# A nanobody against a Nitrososphaerota blue copper domain

The surface covered by this nanobody was mostly loop, with exposed hydrophobic side chains among small polar and charged ones. It belonged to a blue (type 1) copper domain-containing protein from Nitrososphaerota, of which the sequence below may be a single domain.

Target: MEEAPMEEAPMEEAPMEPETVEVSIPKGTSTPGCEANEKCFIPSTVTTSVGSTVIWTNDDSAAHTVTSGTAVNGPDGVFDSSILMSGKTFEHTFDEAGSYDYFCVVHPWMTGKVIVV

Starting nanobody: QVQLVESGGGLVQPGGSLRLSCAASGFTVSDYDMGWFRQDPGKEREFVAALLSILGYTAYADSVKGRFTISRDNAKNTLYLQMNNPKPEDTAVYYCARIDNVDTLGEPDEYNYWGQGTQVTVSS

Predicted starting complex, target first:
Amino acid sequence: MEEAPMEEAPMEEAPMEPETVEVSIPKGTSTPGCEANEKCFIPSTVTTSVGSTVIWTNDDSAAHTVTSGTAVNGPDGVFDSSILMSGKTFEHTFDEAGSYDYFCVVHPWMTGKVIVV
Amino acid sequence: QVQLVESGGGLVQPGGSLRLSCAASGFTVSDYDMGWFRQDPGKEREFVAALLSILGYTAYADSVKGRFTISRDNAKNTLYLQMNNPKPEDTAVYYCARIDNVDTLGEPDEYNYWGQGTQVTVSS
């Protein structure tokens, strides 16, 4: 009589604690091309929990923005770094579950997403 | 001909306020990105603030953030720097500039259009 192996449940439904997640804006992103591989923001998609803080660092030499919304629809007012100079950081704490698209207003090919569960 | 003329400098006490003006001619201020720089004798020009034409986005040097505010008045074709709570280290010649490339915003060597400057002195 064989015992069936227990199937492991997905861990993403476990109680989640608030965390801090870091996102980089890497060098060279002021020139189109990073969007082909979703590398304008690294990581391009963040999945995290309610109450978590995401910290963006501008590791590029050019100025950028971290602006919620899309290039097609424009800023949606949820968060906005304004101009983020080279070497500077911007942070936002997500208190509501949802999916949050964001982009750079100056370089609209640069897009990212934060998924808050 | 592009011209930028700063005014409003002078002596100010710490904790006071002063507003600098930059009157522009030869172009429309709201169509361009604009900035303020400052310079101590013998040093390079230092970025202070920028105002983009797109959506009115701003940047500030850390040393002035929360104390200085960049703005413009489109009817007067004039850029402003409101200096609140100035400190002795804010003593400098202040220049306005037109930003032609936002990707080099903090790099004064990349700028082509400057005013002649206005002296700000913060006394003790």

All structures and binding outcomes here were computed, not measured. Numbering is sequential along each chain, not by an antibody scheme, and residues are the binder's unless marked as the target's.

At the start, Tyr57 in the CDR2 loop lay against target Thr65, Asp80, Ser82, Ile83 and Val105, hydrogen-bonding to the aspartate. In CDR3, Asp103 hydrogen-bonded to target His107, and Leu105 covered target Ile83 and Met85. A script made each set of swaps on the baseline, the best design so far, which only an improvement replaced.

1. Introducing p.Ala59Met and p.Leu105Met sharply lowered predicted affinity. Ala59 in CDR2 and Leu105 had both touched target Ile83 and Met85, but the methionines kept only the isoleucine. The pose shifted and framework Phe47 also left target Met85, suggesting that the longer chains fitted this patch poorly.

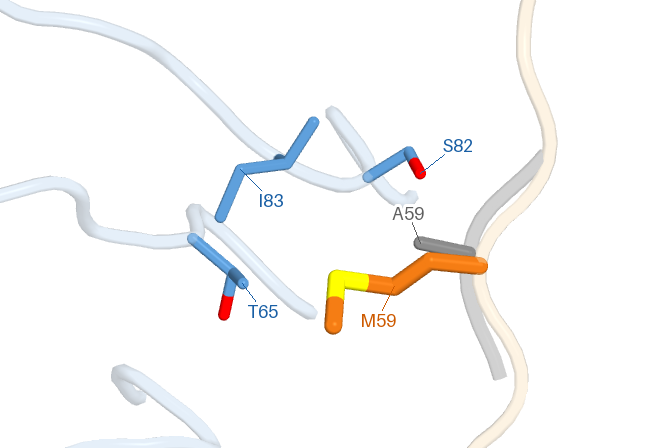
The p.Ala59Met swap near target Thr65, Ser82 and Ile83 (blue), with the old side chain (gray) overlaid on the pose of the new (orange). Here and below, any dashes link polar atoms that lie close in one sampled model; only those that persist from model to model count as bonds in the text.

2. The computed verdict on p.Leu55Gly, p.Thr58Arg and p.Asp100Glu was greatly reduced binding. In CDR2, glycine gave up the leucine's hydrophobic contact with target Pro75 and Val105. Arg58 kept a backbone hydrogen bond to target Ser82 but lost the one to target Ile83. Position 100 had no steady contact either way.

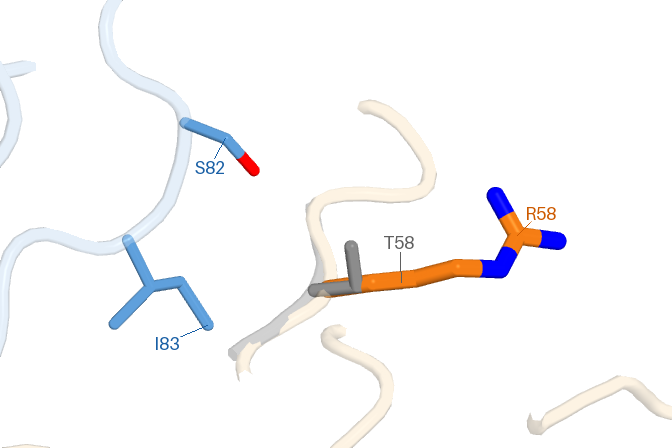
The p.Thr58Arg swap beside target Ser82 and Ile83.

3. After p.Ile54Thr and p.Thr58Phe, the binder was predicted to bind more loosely. The smaller, polar Thr54 no longer reached target Val105, and Phe58 lost the backbone bonds to target Ser82 and Ile83. Neighbouring contacts also disappeared, as though CDR2 sat less snugly.

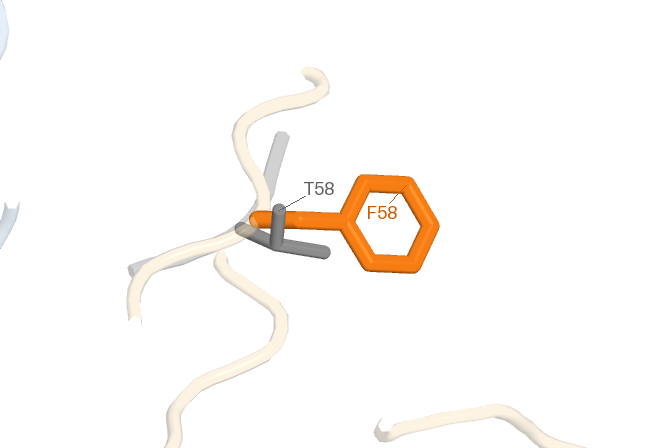
The p.Thr58Phe swap, overlaid on the new pose, with no target residue near enough to draw.

4. Introducing p.Tyr57His and p.Val102Leu cut predicted affinity steeply. Histidine kept the bond to target Asp80 but lost the tyrosine's packing on target Thr65, Ser82 and Ile83, while Leu102 in CDR3 settled against target Val106. The hydrogen bond alone was apparently no substitute for the larger ring.

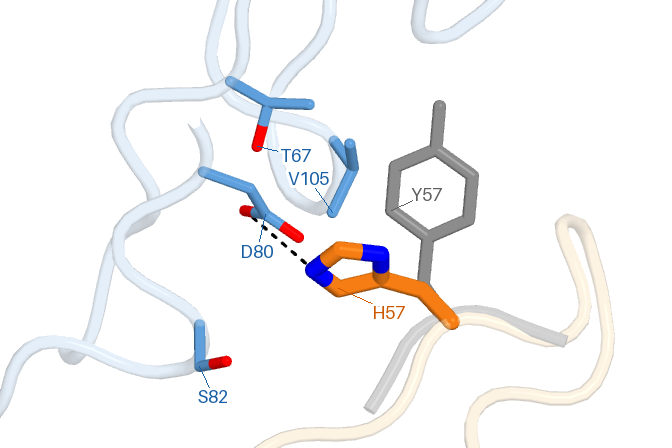
The p.Tyr57His swap, overlaid on the new pose, near target Thr67, Asp80, Ser82 and Val105.

5. The verdict on p.Thr58Phe and p.Ala59Phe was much weaker predicted binding. The design could not be placed reliably, so its contacts were unknown. The original residues had lain against target Ser82, Ile83 and Met85, where there was plausibly no room for two rings.

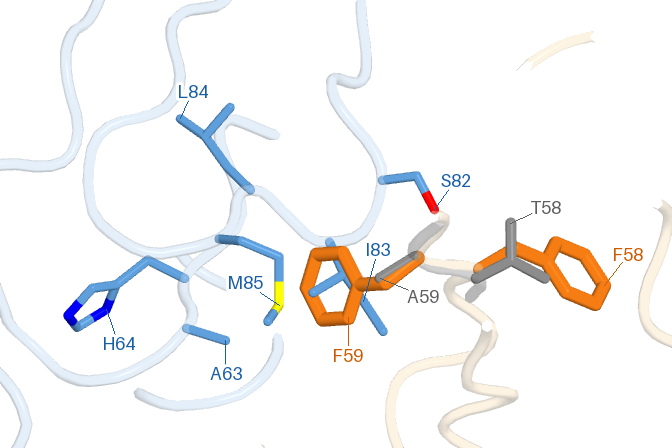
The p.Thr58Phe and p.Ala59Phe swaps, laid onto the baseline pose, near target Ser82, Ile83 and Met85.

6. After p.Leu52Val and p.Tyr57Ala, the binder was expected to hold far more loosely, and no dependable pose emerged. Both swaps shortened CDR2 side chains that had touched target Ile83, and alanine could not supply the tyrosine's bond to target Asp80.

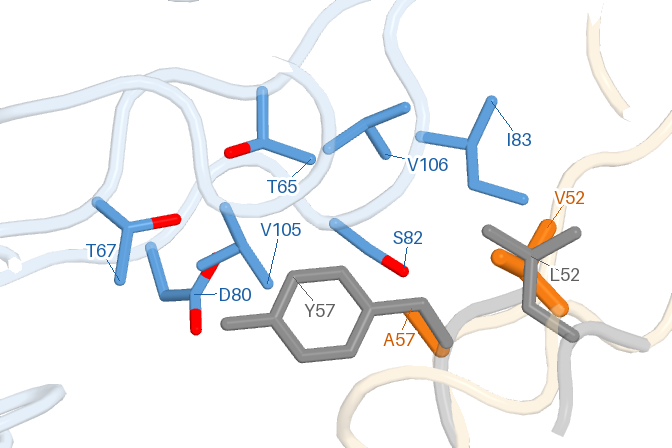
The p.Leu52Val and p.Tyr57Ala swaps, laid onto the baseline pose, near target Asp80, Ile83 and Val105.

7. Introducing p.Asp103Arg and p.Leu105Phe lowered predicted affinity. Arginine traded contacts with target Ala62 and His107 for a backbone bond to target Ala63 and packing on target Val106. Phe105 kept the leucine's partners and added target Ala63. The lost histidine bond may have outweighed these gains.

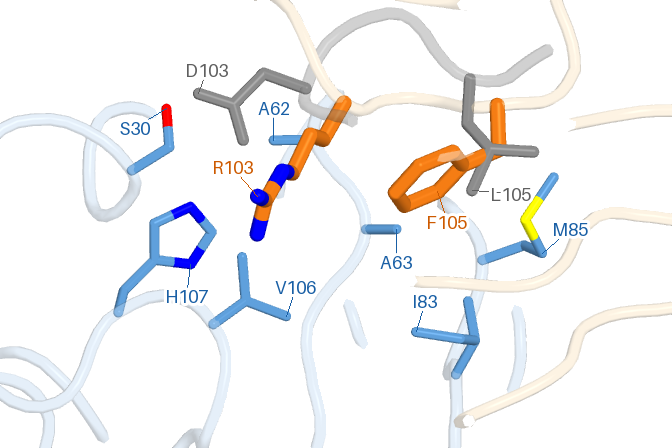
The p.Asp103Arg and p.Leu105Phe swaps among target Ala63, Ile83, Met85, Val106 and His107.

8. For p.Leu55Ile, p.Tyr57Trp and p.Asp103Glu, the computed verdict was far poorer binding, with no trustworthy pose. Each swap preserved chemical character but altered shape, so the surfaces around target Pro75, Asp80 or His107 may have required a precise fit.

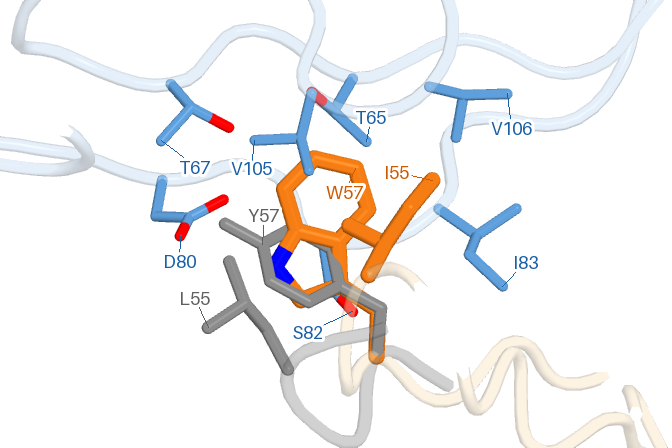
The p.Leu55Ile and p.Tyr57Trp swaps, laid onto the baseline pose, near target Thr65, Asp80 and Val105.

9. After p.Tyr57Leu, p.Asp103Asn and p.Gly106Ile, modelled binding was looser. In a different pose, Leu57 met target Phe103 instead of the tyrosine's partners. Asn103 preserved the aspartate's contacts and Ile106 rested on target Met85, making the missing tyrosine the likeliest cause.

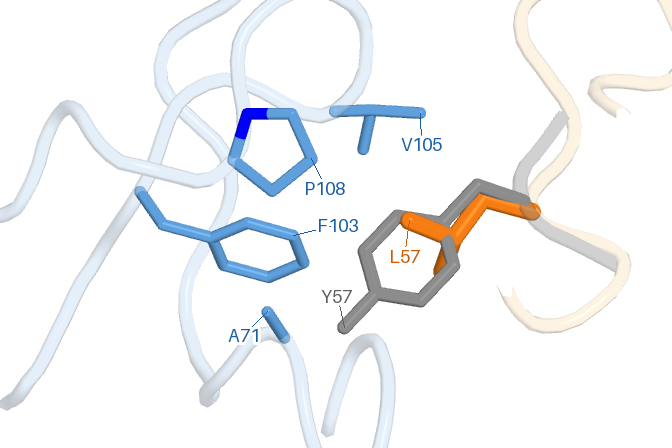
The p.Tyr57Leu swap, overlaid on the new pose, near target Ala71, Phe103 and Val105.

10. Introducing p.Thr104Phe and p.Glu107Asp raised predicted affinity, and both CDR3 swaps entered the baseline. Thr104 had made no steady contact, whereas the ring lay on target Ser61 and Ala62, and Asp103 gained a backbone bond to target Ala63. Position 107 stayed uninvolved. The ring plausibly helped, though neither swap was tested alone.

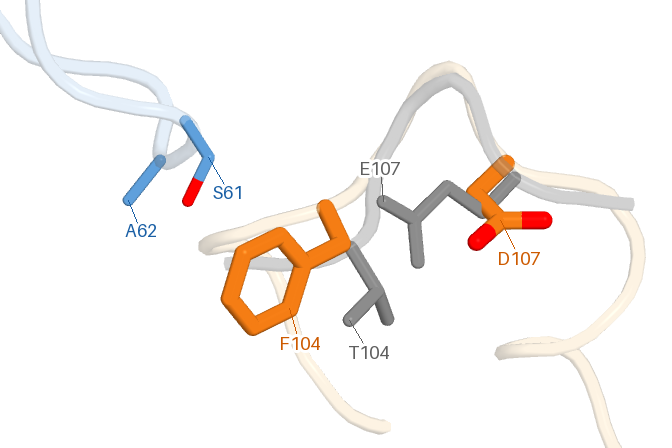
The p.Thr104Phe and p.Glu107Asp swaps with target Ser61 and Ala62.

11. The verdict on p.Ala59Met and p.Phe104Leu was a large drop in predicted binding. Leu104 lost the ring's contacts, and Met59 again missed target Met85. Despite new hydrogen bonds elsewhere, Leu52, Ile54 and Leu55 each lost packing, consistent with bulk at position 59 displacing CDR2.

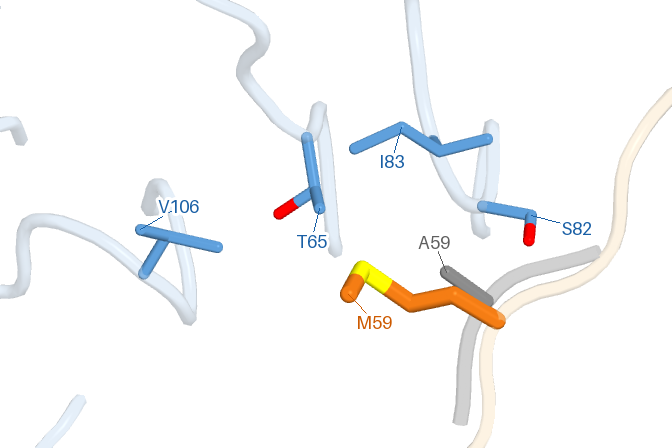
The p.Ala59Met swap, overlaid on the new pose, near target Thr65, Ser82, Ile83 and Val106.

12. After p.Leu55Ser, p.Asp103Tyr and p.Gly106Tyr, predicted binding was far looser and the pose uncertain. Serine removed a hydrophobic partner for target Pro75 and Val105. The tyrosines may have crowded CDR3, where Asp103 had bonded to target Ser30 and His107 and Gly106 had grazed target Met85.

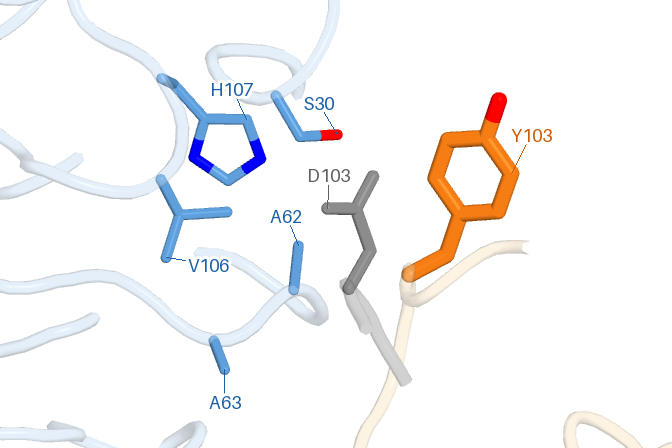
The p.Asp103Tyr swap, laid onto the baseline pose, near target Ser30, Ala62 and His107.

13. Introducing p.Thr58Leu and p.Asp103Trp greatly lowered predicted affinity. Tryptophan spread over target Thr31, Pro32, His107 and Trp109, but the pose shifted, Leu58 lost the bond to target Ser82, and CDR2 shed hydrophobic contacts. One loop's new packing seemingly came at the other's expense.

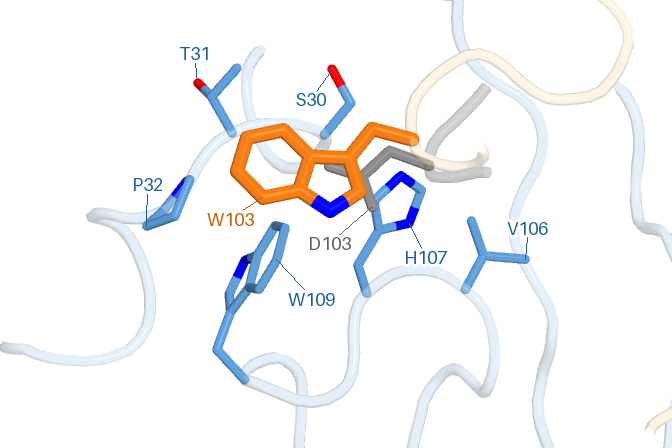
The p.Asp103Trp swap, overlaid on the new pose, near target Thr31, Pro32, His107 and Trp109.

14. The computed verdict on p.Leu55Phe, p.Ala59Gly and p.Tyr111Phe was improved binding, and this design became the baseline. Phe55 kept target Pro75 and exchanged target Val105 for target Gly74 and Phe103. Gly59 only brushed the surface, perhaps letting the framework approach: Phe47 reached target Ile83, the Tyr60 backbone bonded to target Ser82, and Lys65 bonded to the backbone of target Ser81. Leu52, Ile54 and Tyr57 lost some packing, and position 111 made no steady contact.

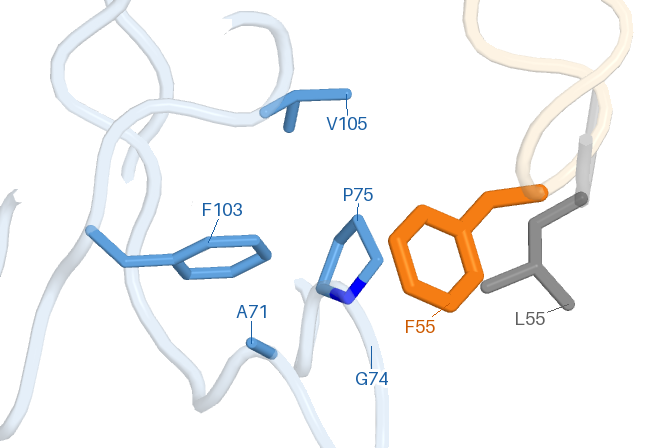
The p.Leu55Phe swap, overlaid on the new pose, near target Ala71, Gly74, Pro75 and Phe103.

15. After p.Tyr57Arg and p.Val102Glu, the binder was predicted to bind much more loosely and had no reliable pose. Both swaps put charges where side chains had packed on target Val105 or Val106, and burying charge against such hydrophobic groups was probably costly.

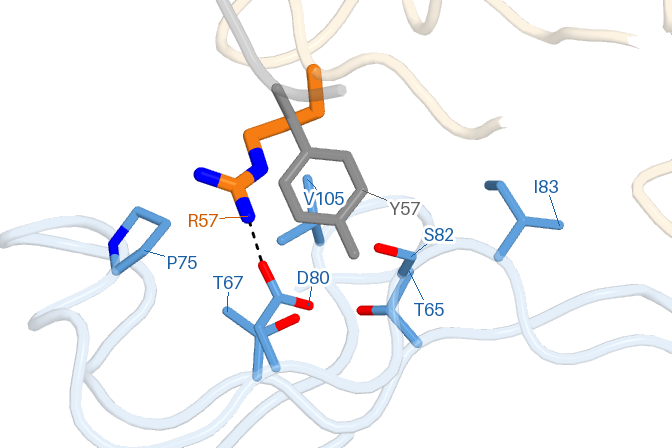
The p.Tyr57Arg swap with target Thr65, Asp80, Ser82 and Val105.

16. The verdict on p.Ser53Pro and p.Phe55Gly was severely reduced predicted binding, again without a credible pose. Glycine removed the ring that had covered target Gly74, Pro75 and Phe103. Ser53 had made no steady contact, but proline could have distorted CDR2.

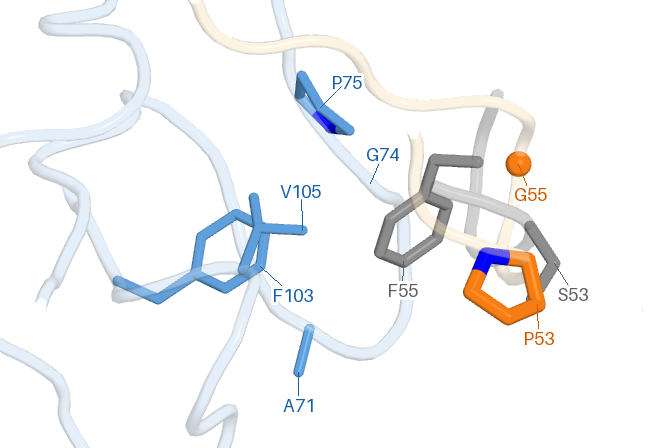
The p.Ser53Pro and p.Phe55Gly swaps with target Gly74, Pro75 and Phe103.

17. Introducing p.Gly56Asp and p.Thr58Ser raised predicted affinity, and both swaps were carried forward. Position 56 made no steady contact before or after, and Ser58, like the threonine, only grazed target Ser82. The contacts did not explain the gain.

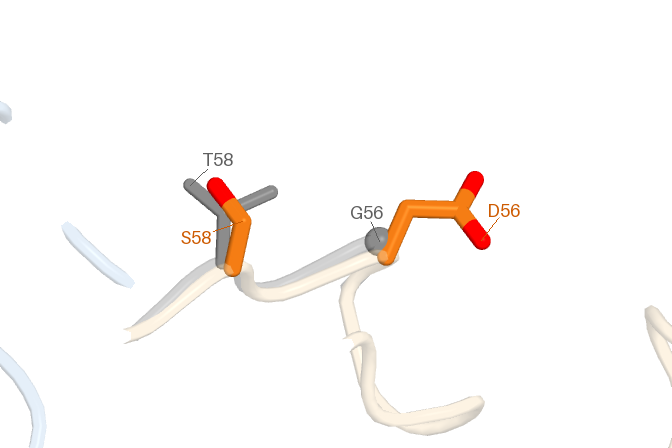
The p.Gly56Asp and p.Thr58Ser swaps, with no target residue near enough to draw.

18. After p.Phe55Leu and p.Tyr57Leu, modelled binding was far looser. Leu55 kept target Pro75 but lost target Ala71, Gly74 and Phe103, while Leu57 held only target Val105. The framework bonds to target Ser81 and Ser82 also vanished, suggesting that the rings had helped seat the wider interface.

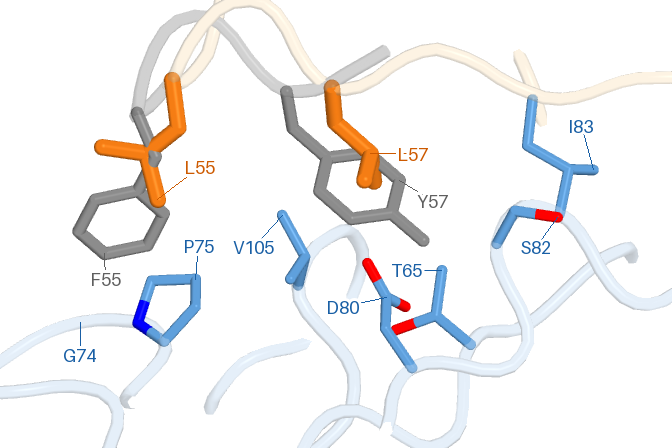
The p.Phe55Leu and p.Tyr57Leu swaps with target Pro75, Asp80 and Val105.

Design 17 was the best overall, with a confidently modelled interface and far better predicted binding than the start. It carried p.Leu55Phe, p.Gly56Asp, p.Thr58Ser, p.Ala59Gly, p.Thr104Phe, p.Glu107Asp and p.Tyr111Phe.

Final nanobody: QVQLVESGGGLVQPGGSLRLSCAASGFTVSDYDMGWFRQDPGKEREFVAALLSIFDYSGYADSVKGRFTISRDNAKNTLYLQMNNPKPEDTAVYYCARIDNVDFLGDPDEFNYWGQGTQVTVSS

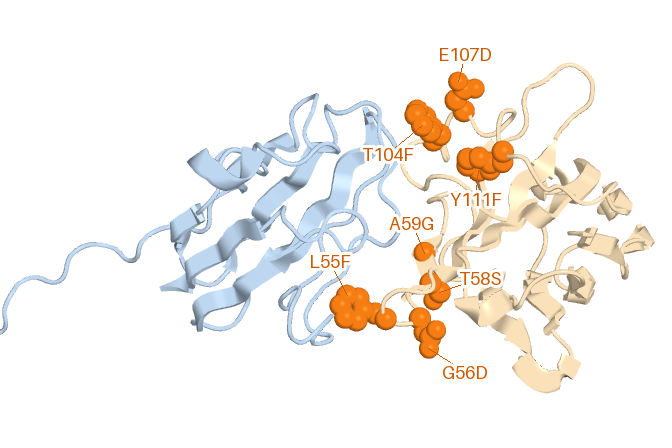
The final complex, with the target pale blue, the binder pale orange and the changed side chains as orange spheres.

Because swaps always came in groups, preferences at single positions remained inferences. The predictions favored two aromatics in CDR2: Phe55 against target Ala71, Gly74, Pro75 and Phe103, and Tyr57 against target Thr65 and Val105, with a hydrogen bond to target Asp80. In CDR3, they favored Asp103 bonding to target His107, Val102 on target Val106, and Leu105 sharing target Ile83 and Met85 with Phe47. Phe104 arrived with an improvement, though it was not among the final steady contacts. Small residues at 58 and 59 suited a pose in which Tyr60 and Lys65 bonded to target Ser82 and Ser81. The predictions argued against bulk at 58 or 59, shrinking position 55, and replacing Tyr57 or Asp103, even with close chemical relatives.